# Nanobody substitutions against a DUF4087 domain-containing protein

The target, a DUF4087 domain-containing protein from Alphaproteobacteria: MPGLSILFFLLASPLETRCGWLDNPSPANWWLTDRDGEWVLMLQGAHDRNGFIDAPWDTGAGDWVETNGSYGYGCGCFIGSVDPATGWATSVIRVQPLPLAQCRQDPALPPR

The starting nanobody, numbered sequentially along its chain: EVQLVESGGGLVQAGGSLRLSCVASGITSDLNFMAWYRQPPGNERDWVATIIKSLITEADSVKGRFTVSRDNAKNTLYLQMNSLEPEDTATYYCWDLKRNIWGQGTLVTVSS

Modelled complex:
Amino acid sequence: MPGLSILFFLLASPLETRCGWLDNPSPANWWLTDRDGEWVLMLQGAHDRNGFIDAPWDTGAGDWVETNGSYGYGCGCFIGSVDPATGWATSVIRVQPLPLAQCRQDPALPPR
Amino acid sequence: EVQLVESGGGLVQAGGSLRLSCVASGITSDLNFMAWYRQPPGNERDWVATIIKSLITEADSVKGRFTVSRDNAKNTLYLQMNSLEPEDTATYYCWDLKRNIWGQGTLVTVSS
Repeated sequence: MPGLSILFFLLASPLETRCGWLDNPSPANWWLTDRDGEWVLMLQGAHDRNGFIDAPWDTGAGDWVETNGSYGYGCGCFIGSVDPATGWATSVIRVQPLPLAQCRQDPALPPR
Repeated sequence: EVQLVESGGGLVQAGGSLRLSCVASGITSDLNFMAWYRQPPGNERDWVATIIKSLITEADSVKGRFTVSRDNAKNTLYLQMNSLEPEDTATYYCWDLKRNIWGQGTLVTVSS
């Protein structure tokens, strides 16, 4: 049945840009907190197929607060898609570091 | 101020079970970004398990024997340890990954 692939429009989650607090407090644990909540990018011990491991990071003025050796948090965006039912990022195409002030000045984000 | 206090450790025979508790006090948390680590005598801290949102992962050495759960009404994270082996002897710590706060630990000794 050609053309019954019309259900493709059900799966085409548009690429989104989600911006907020980017956390990596320990090895292999990454998430981003935006106005909608926390989106898991990587979890230690899980098989990760959303592309985060290989996603390019834009060069730029991203600041980083070290809370555990070199691990800590910063401000940033990722470009990709999420599954709201699980809280996972389902695709990660690119990461864009941002200055801390951008997250600190955003009233929709928890203060840090 | 948030504090984590572990309890439930003790002496148990191999094959036995223990349930550890990690009680969080201070700012209310849903305990969605937590981990268990352990430090065997004379060794470095080893990762045991992580719970991020609804997803739990465990180290291969404890998979199938240890279960992580939480009770948000009591601000408590649990580690149910079954089929204990002498190699499980360690001080067990909980860690709040978002706040970078460790508990002081509870000693588990497994005798043969």

All structures here are predicted, and the binding outcomes are computed from their interfaces rather than measured.

## Round 1: F33G, L55V and W95Y

Are F33G, L55V and W95Y together a gain or a loss for binding? A predicted loss. Without a side chain, G33 gives up the packing on target W31 and E38. V55 trades target W88 for T86, while Y95 hydrogen-bonds to target S26 but leaves N68. Lost aromatic packing is a plausible cause, though no single substitution can be blamed.

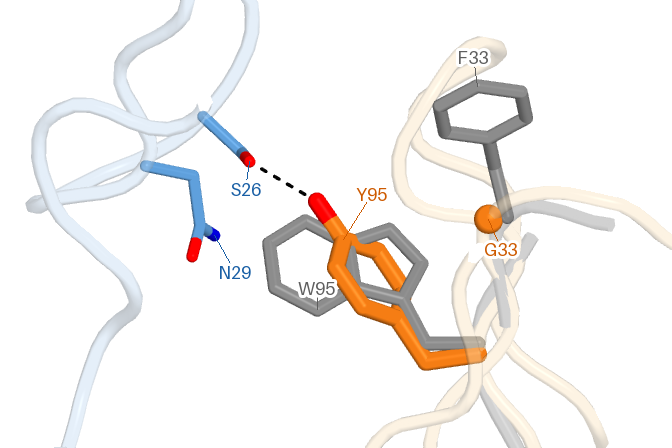
W95Y and F33G near target S26 and N29, with the old binder laid onto the new pose, old side chains gray, new ones orange and target residues blue. Only one of the repeated predictions is pictured each time, with dashes for its possible hydrogen bonds; the discussion ignores those that don't recur across predictions.

## Round 2: L97W

Should L97W count as a gain-of-binding variant? No, it is predicted to lose a great deal. In CDR3, L97 only grazes target P25, S26 and W31. With tryptophan there, the complex cannot be modelled reliably, perhaps because the large ring lacks room.

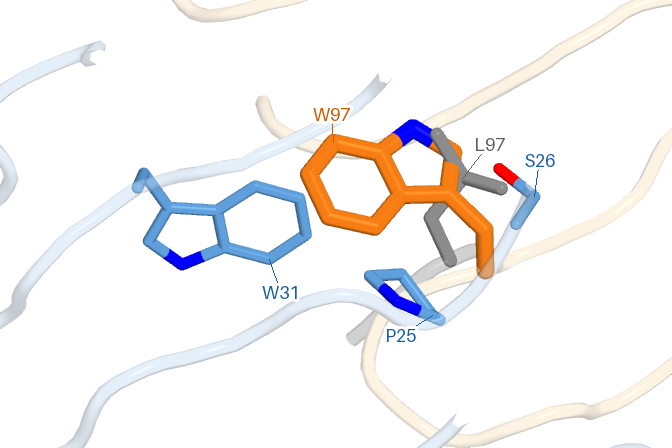
L97W laid onto the earlier pose, beside target P25, S26 and W31.

## Round 3: L55I, W95L and L97M

How do L55I, W95L and L97M rate as a set? Most likely harmful to predicted binding. I55 stays on target W88, and M97 reaches target N29 and W31. However, L95 loses the tryptophan's contacts with target S26 and N68, and binder K98 leaves target W31. The methionine's gains may not cover those losses.

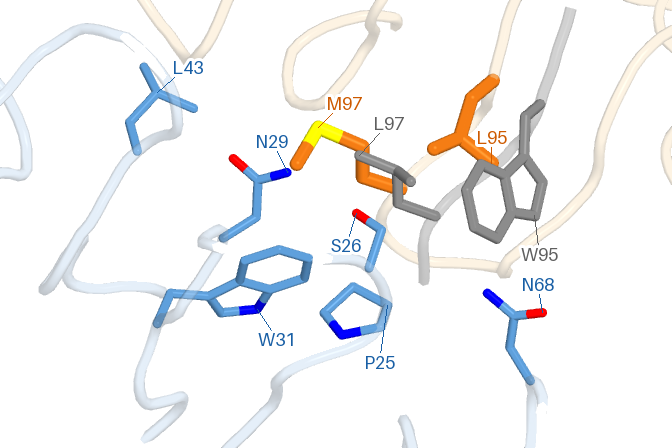
L97M and W95L among target S26, N29, W31 and N68.

## Round 4: T57I

After T57I, does the nanobody bind more or less avidly? Less avidly, the prediction suggests. In CDR2, T57 rests against target L43, G45 and A46 and hydrogen-bonds to the Q44 backbone. Isoleucine removes the hydroxyl and adds bulk, but without a trustworthy pose the cause stays uncertain.

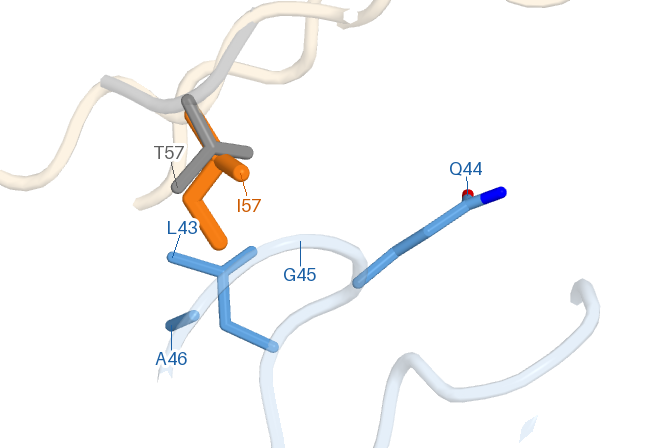
T57I laid onto the earlier pose, beside target L43, Q44, G45 and A46.

## Round 5: I52A

How does I52A change predicted affinity? It probably raises it, and this variant becomes the running best. I52 in CDR2 touches target N29, W31 and L43, whereas alanine keeps only L43. Meanwhile, binder F33 gains target V40, and binder S54 hydrogen-bonds to the target's T86 backbone. A smaller side chain may let its neighbours settle closer, even though binder D30 now sits near the like charge of target E38.

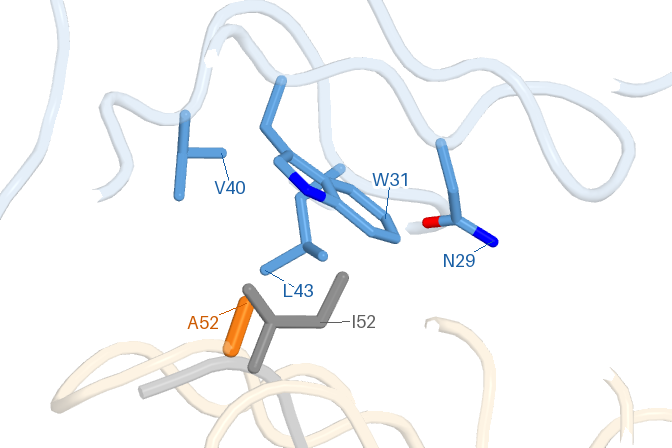
I52A with target N29, W31, V40 and L43.

## Round 6: K98L

Is binding gained or reduced with K98L? Reduced, by prediction. K98 in CDR3 lies against target W31 and forms a salt bridge with E38, while leucine merely brushes target D23 and W31. Binder K53 picks up a bridge to E38, apparently too little compensation. Lysine's long, charged side chain seems better suited to an aromatic ring beside an acid.

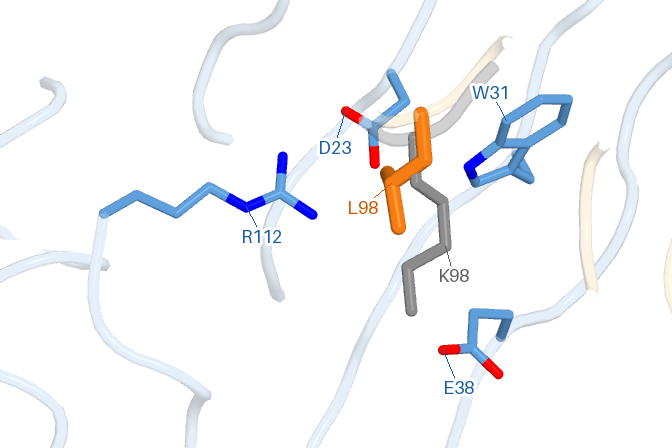
K98L with target D23, W31, E38 and R112.

## Round 7: S54N

Is S54N a gain or a loss? Seemingly a wash for predicted binding, so serine stays. This CDR2 residue moves its hydrogen bond from the backbone of target T86 to that of A85, apparently an even trade.

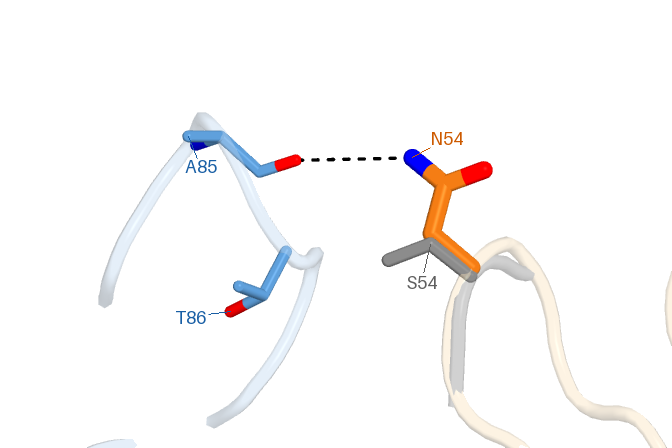
S54N beside target A85 and T86.

## Round 8: F33I

Does F33I qualify as a gain-of-binding variant? No, it loses modelled binding. Isoleucine at this CDR1 position still meets target W31 and E38 but misses V40. Binder S54 and N100 lose hydrogen bonds to the target backbone, although binder Y37 gains one to target Q44. The broad phenyl ring probably fits this surface better than a branched chain.

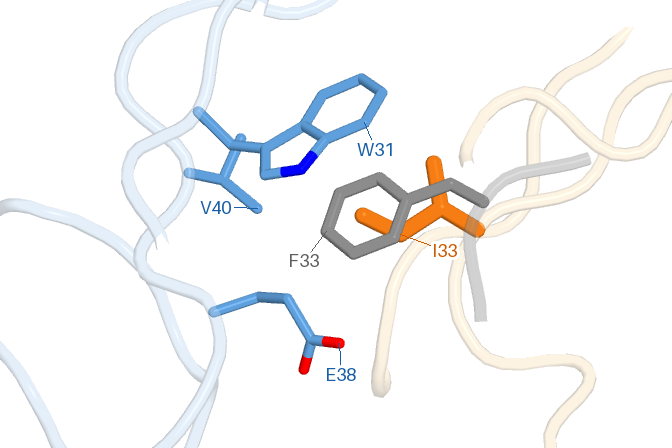
F33I against target W31, E38 and V40.

## Round 9: K53H

How does K53H rate? Most likely neutral for predicted binding, and lysine is retained. Both residues hydrogen-bond to the backbone of target E38 and touch G87. Keeping those CDR2 contacts may be enough, although packing on E38 and binder S54's hydrogen bond disappear. Binder D30 also loses its unfavourable closeness to target E38, which could offset the cost.

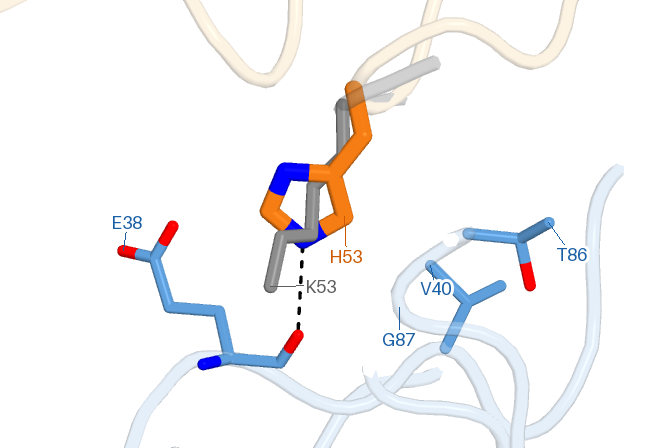
K53H with target E38, V40, T86 and G87.

## Round 10: T28N, K53R and T57V

With T28N, K53R and T57V, is binding more or less avid? More avid, as modelled, and all three join I52A in the running best. Position 28 in CDR1 makes no lasting contact either way, and R53 preserves lysine's contacts with target E38 and G87. V57 keeps only target A46, losing threonine's hydrogen bond.

Nearby, binder Y37 hydrogen-bonds to target Q44, binder W47 moves from target Q44 to A46, and binder W95 gains target P27. This rearrangement may supply the benefit, but no substitution can take individual credit. It also suggests that the missing hydroxyl alone may not explain T57I.

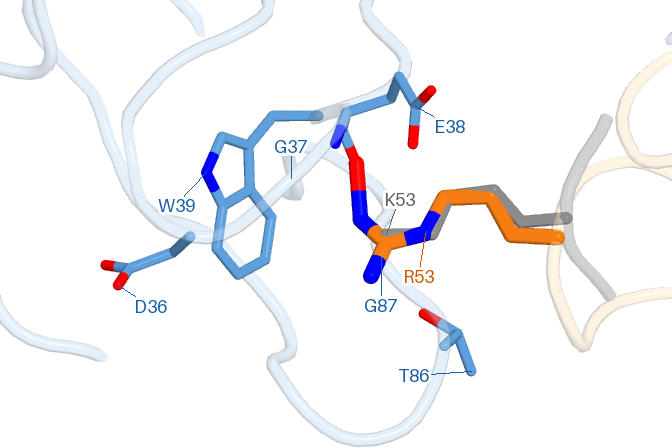
K53R near target D36, G37, E38, W39 and G87.

## Round 11: L55D

What does L55D do to predicted affinity? It probably lowers it sharply. L55 in CDR2 leans on target W88. Aspartate abandons that ring for target L43 and a salt bridge with target R49, while binder W95 loses target P27 and Q44. The new charge pair seems a poor replacement for hydrophobic packing.

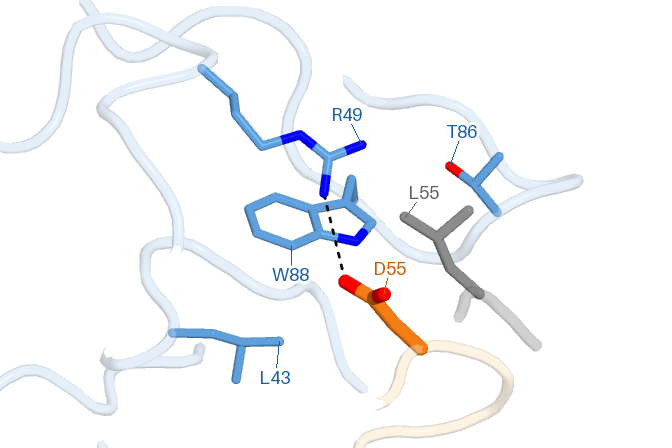
L55D with target L43, R49, T86 and W88.

## Round 12: L97N

Does L97N increase or reduce binding? It greatly reduces it in the prediction. In the running best, L97 touches target N29, and its backbone hydrogen-bonds to target S26. Asparagine instead bonds to target T33 and, through its backbone, R112. The pose shifts, taking binder Y37 off target Q44 and binder W47 off target G45 and A46. Leucine may help hold the nanobody's orientation.

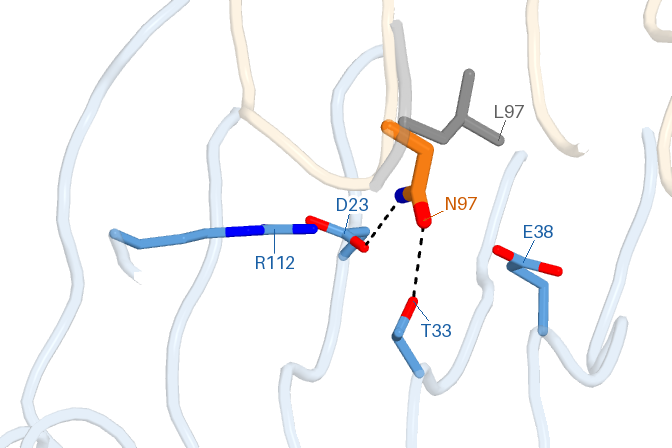
L97N near target D23, T33, E38 and R112, with the old binder laid onto the new pose.

## Round 13: S54A

Is S54A a gain or a loss for binding? A predicted gain, and it is carried forward. By now S54 has lost its hydrogen bond and only skims target A85 and T86, whereas alanine nestles against T86. Shedding an unused hydroxyl plausibly helps. The gain comes despite binder R53 leaving target G87 and binder K98 losing its salt bridge to target E38.

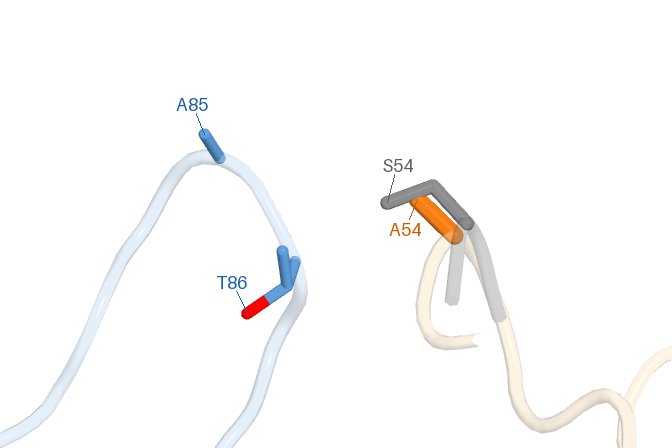
S54A beside target A85 and T86.

## Round 14: N100D

Should N100D be considered a gain-of-binding variant? Yes, it gains computed binding and enters the running best. Both residues at this CDR3 position touch target S26 and hydrogen-bond to N68, and aspartate actually loses the packing on N68. A carboxylate may accept a stronger hydrogen bond, but the contacts alone do not explain the improvement.

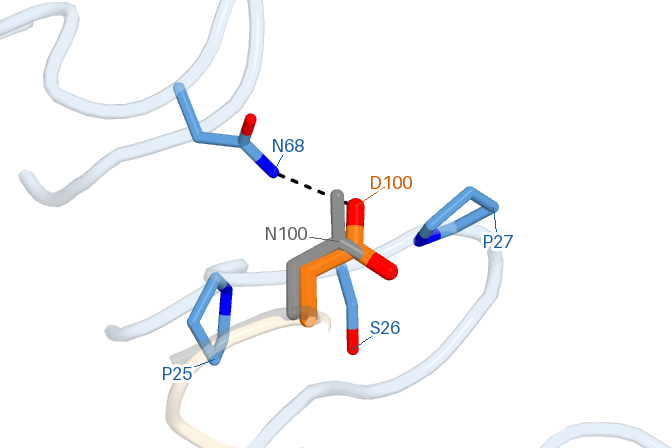
N100D with target P25, S26, P27 and N68.

## Round 15: R53K

How does the reversion R53K rate? Most likely neutral for expected binding, so arginine stays. Lysine keeps the packing and backbone hydrogen bond at target E38 and adds a salt bridge, while binder A54 loses target T86. The two basic residues look interchangeable here.

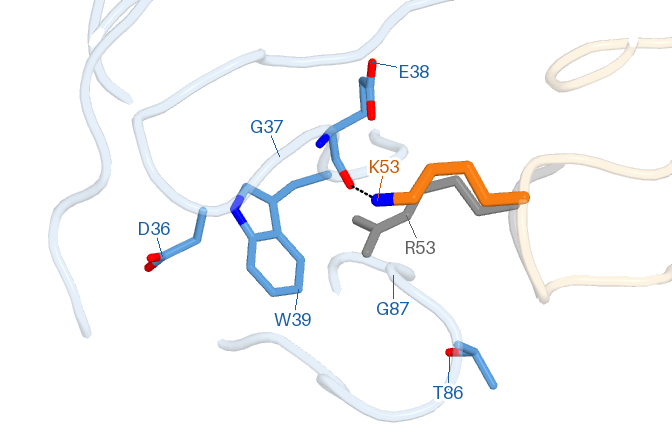
R53K near target G37, E38, W39, T86 and G87.

## Round 16: F33M, W95F and L97N

After F33M, W95F and L97N, does the nanobody bind more or less avidly? Far less avidly, by prediction. Beforehand, F33 covers target W31 and E38, W95 covers target S26, P27 and Q44, and L97 meets target S26, N29 and W31. The variant yields no dependable pose. L97N was damaging alone, but its share here cannot be separated.

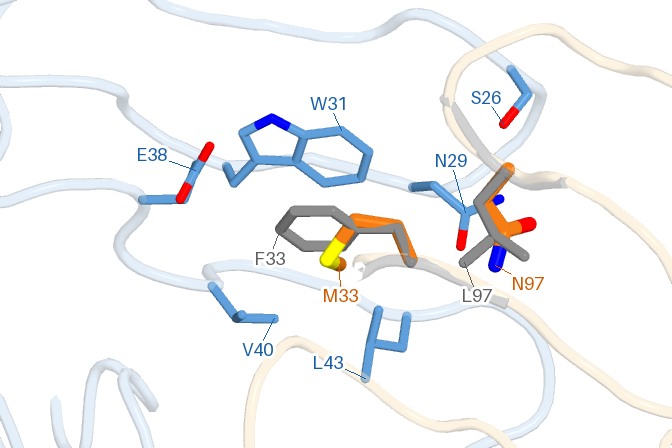
L97N and F33M laid onto the earlier pose, near target S26, N29, W31 and E38.

## The resulting design

The overall best comes from round 14 and carries T28N, I52A, K53R, S54A, T57V and N100D. It is predicted to bind far better than the start, with a confidently modelled interface.

Its sequence: EVQLVESGGGLVQAGGSLRLSCVASGINSDLNFMAWYRQPPGNERDWVATIARALIVEADSVKGRFTVSRDNAKNTLYLQMNSLEPEDTATYYCWDLKRDIWGQGTLVTVSS

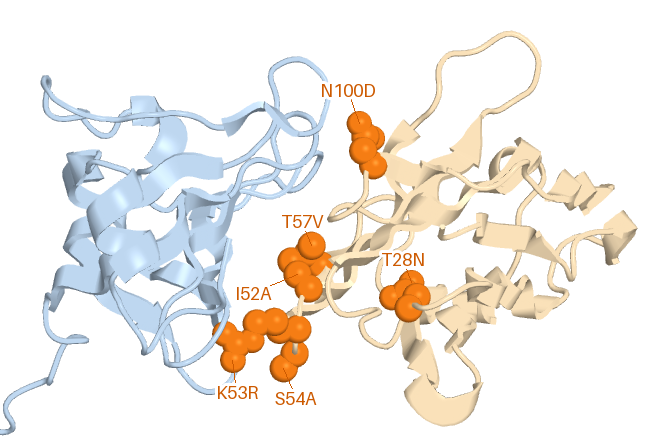
The final complex, with the target pale blue, the binder pale orange and side chains that differ from the start as orange spheres.

## What this target wants from a binder

The predictions favor keeping the nanobody's main hydrophobic contacts: aromatic F33 on target W31 and E38, broad W95 on target S26, P27 and Q44, L97 on target N29 and W31, and L55 on target T86 and W88. Binder K98 also lies on target W31, while framework Y37 and W47 hold the target's Q44 to A46 stretch.

In CDR2, they favor small alanines at 52 and 54, against target L43 and T86 respectively. Position 53 accepts arginine, lysine or histidine, each hydrogen-bonding to the target's E38 backbone. In CDR3, aspartate at 100 is preferred to asparagine opposite target N68.

The substitutions to avoid are aspartate at 55, tryptophan or asparagine at 97, leucine at 98, and isoleucine at 33 or 57. Valine at 57 is supported only as part of a combination.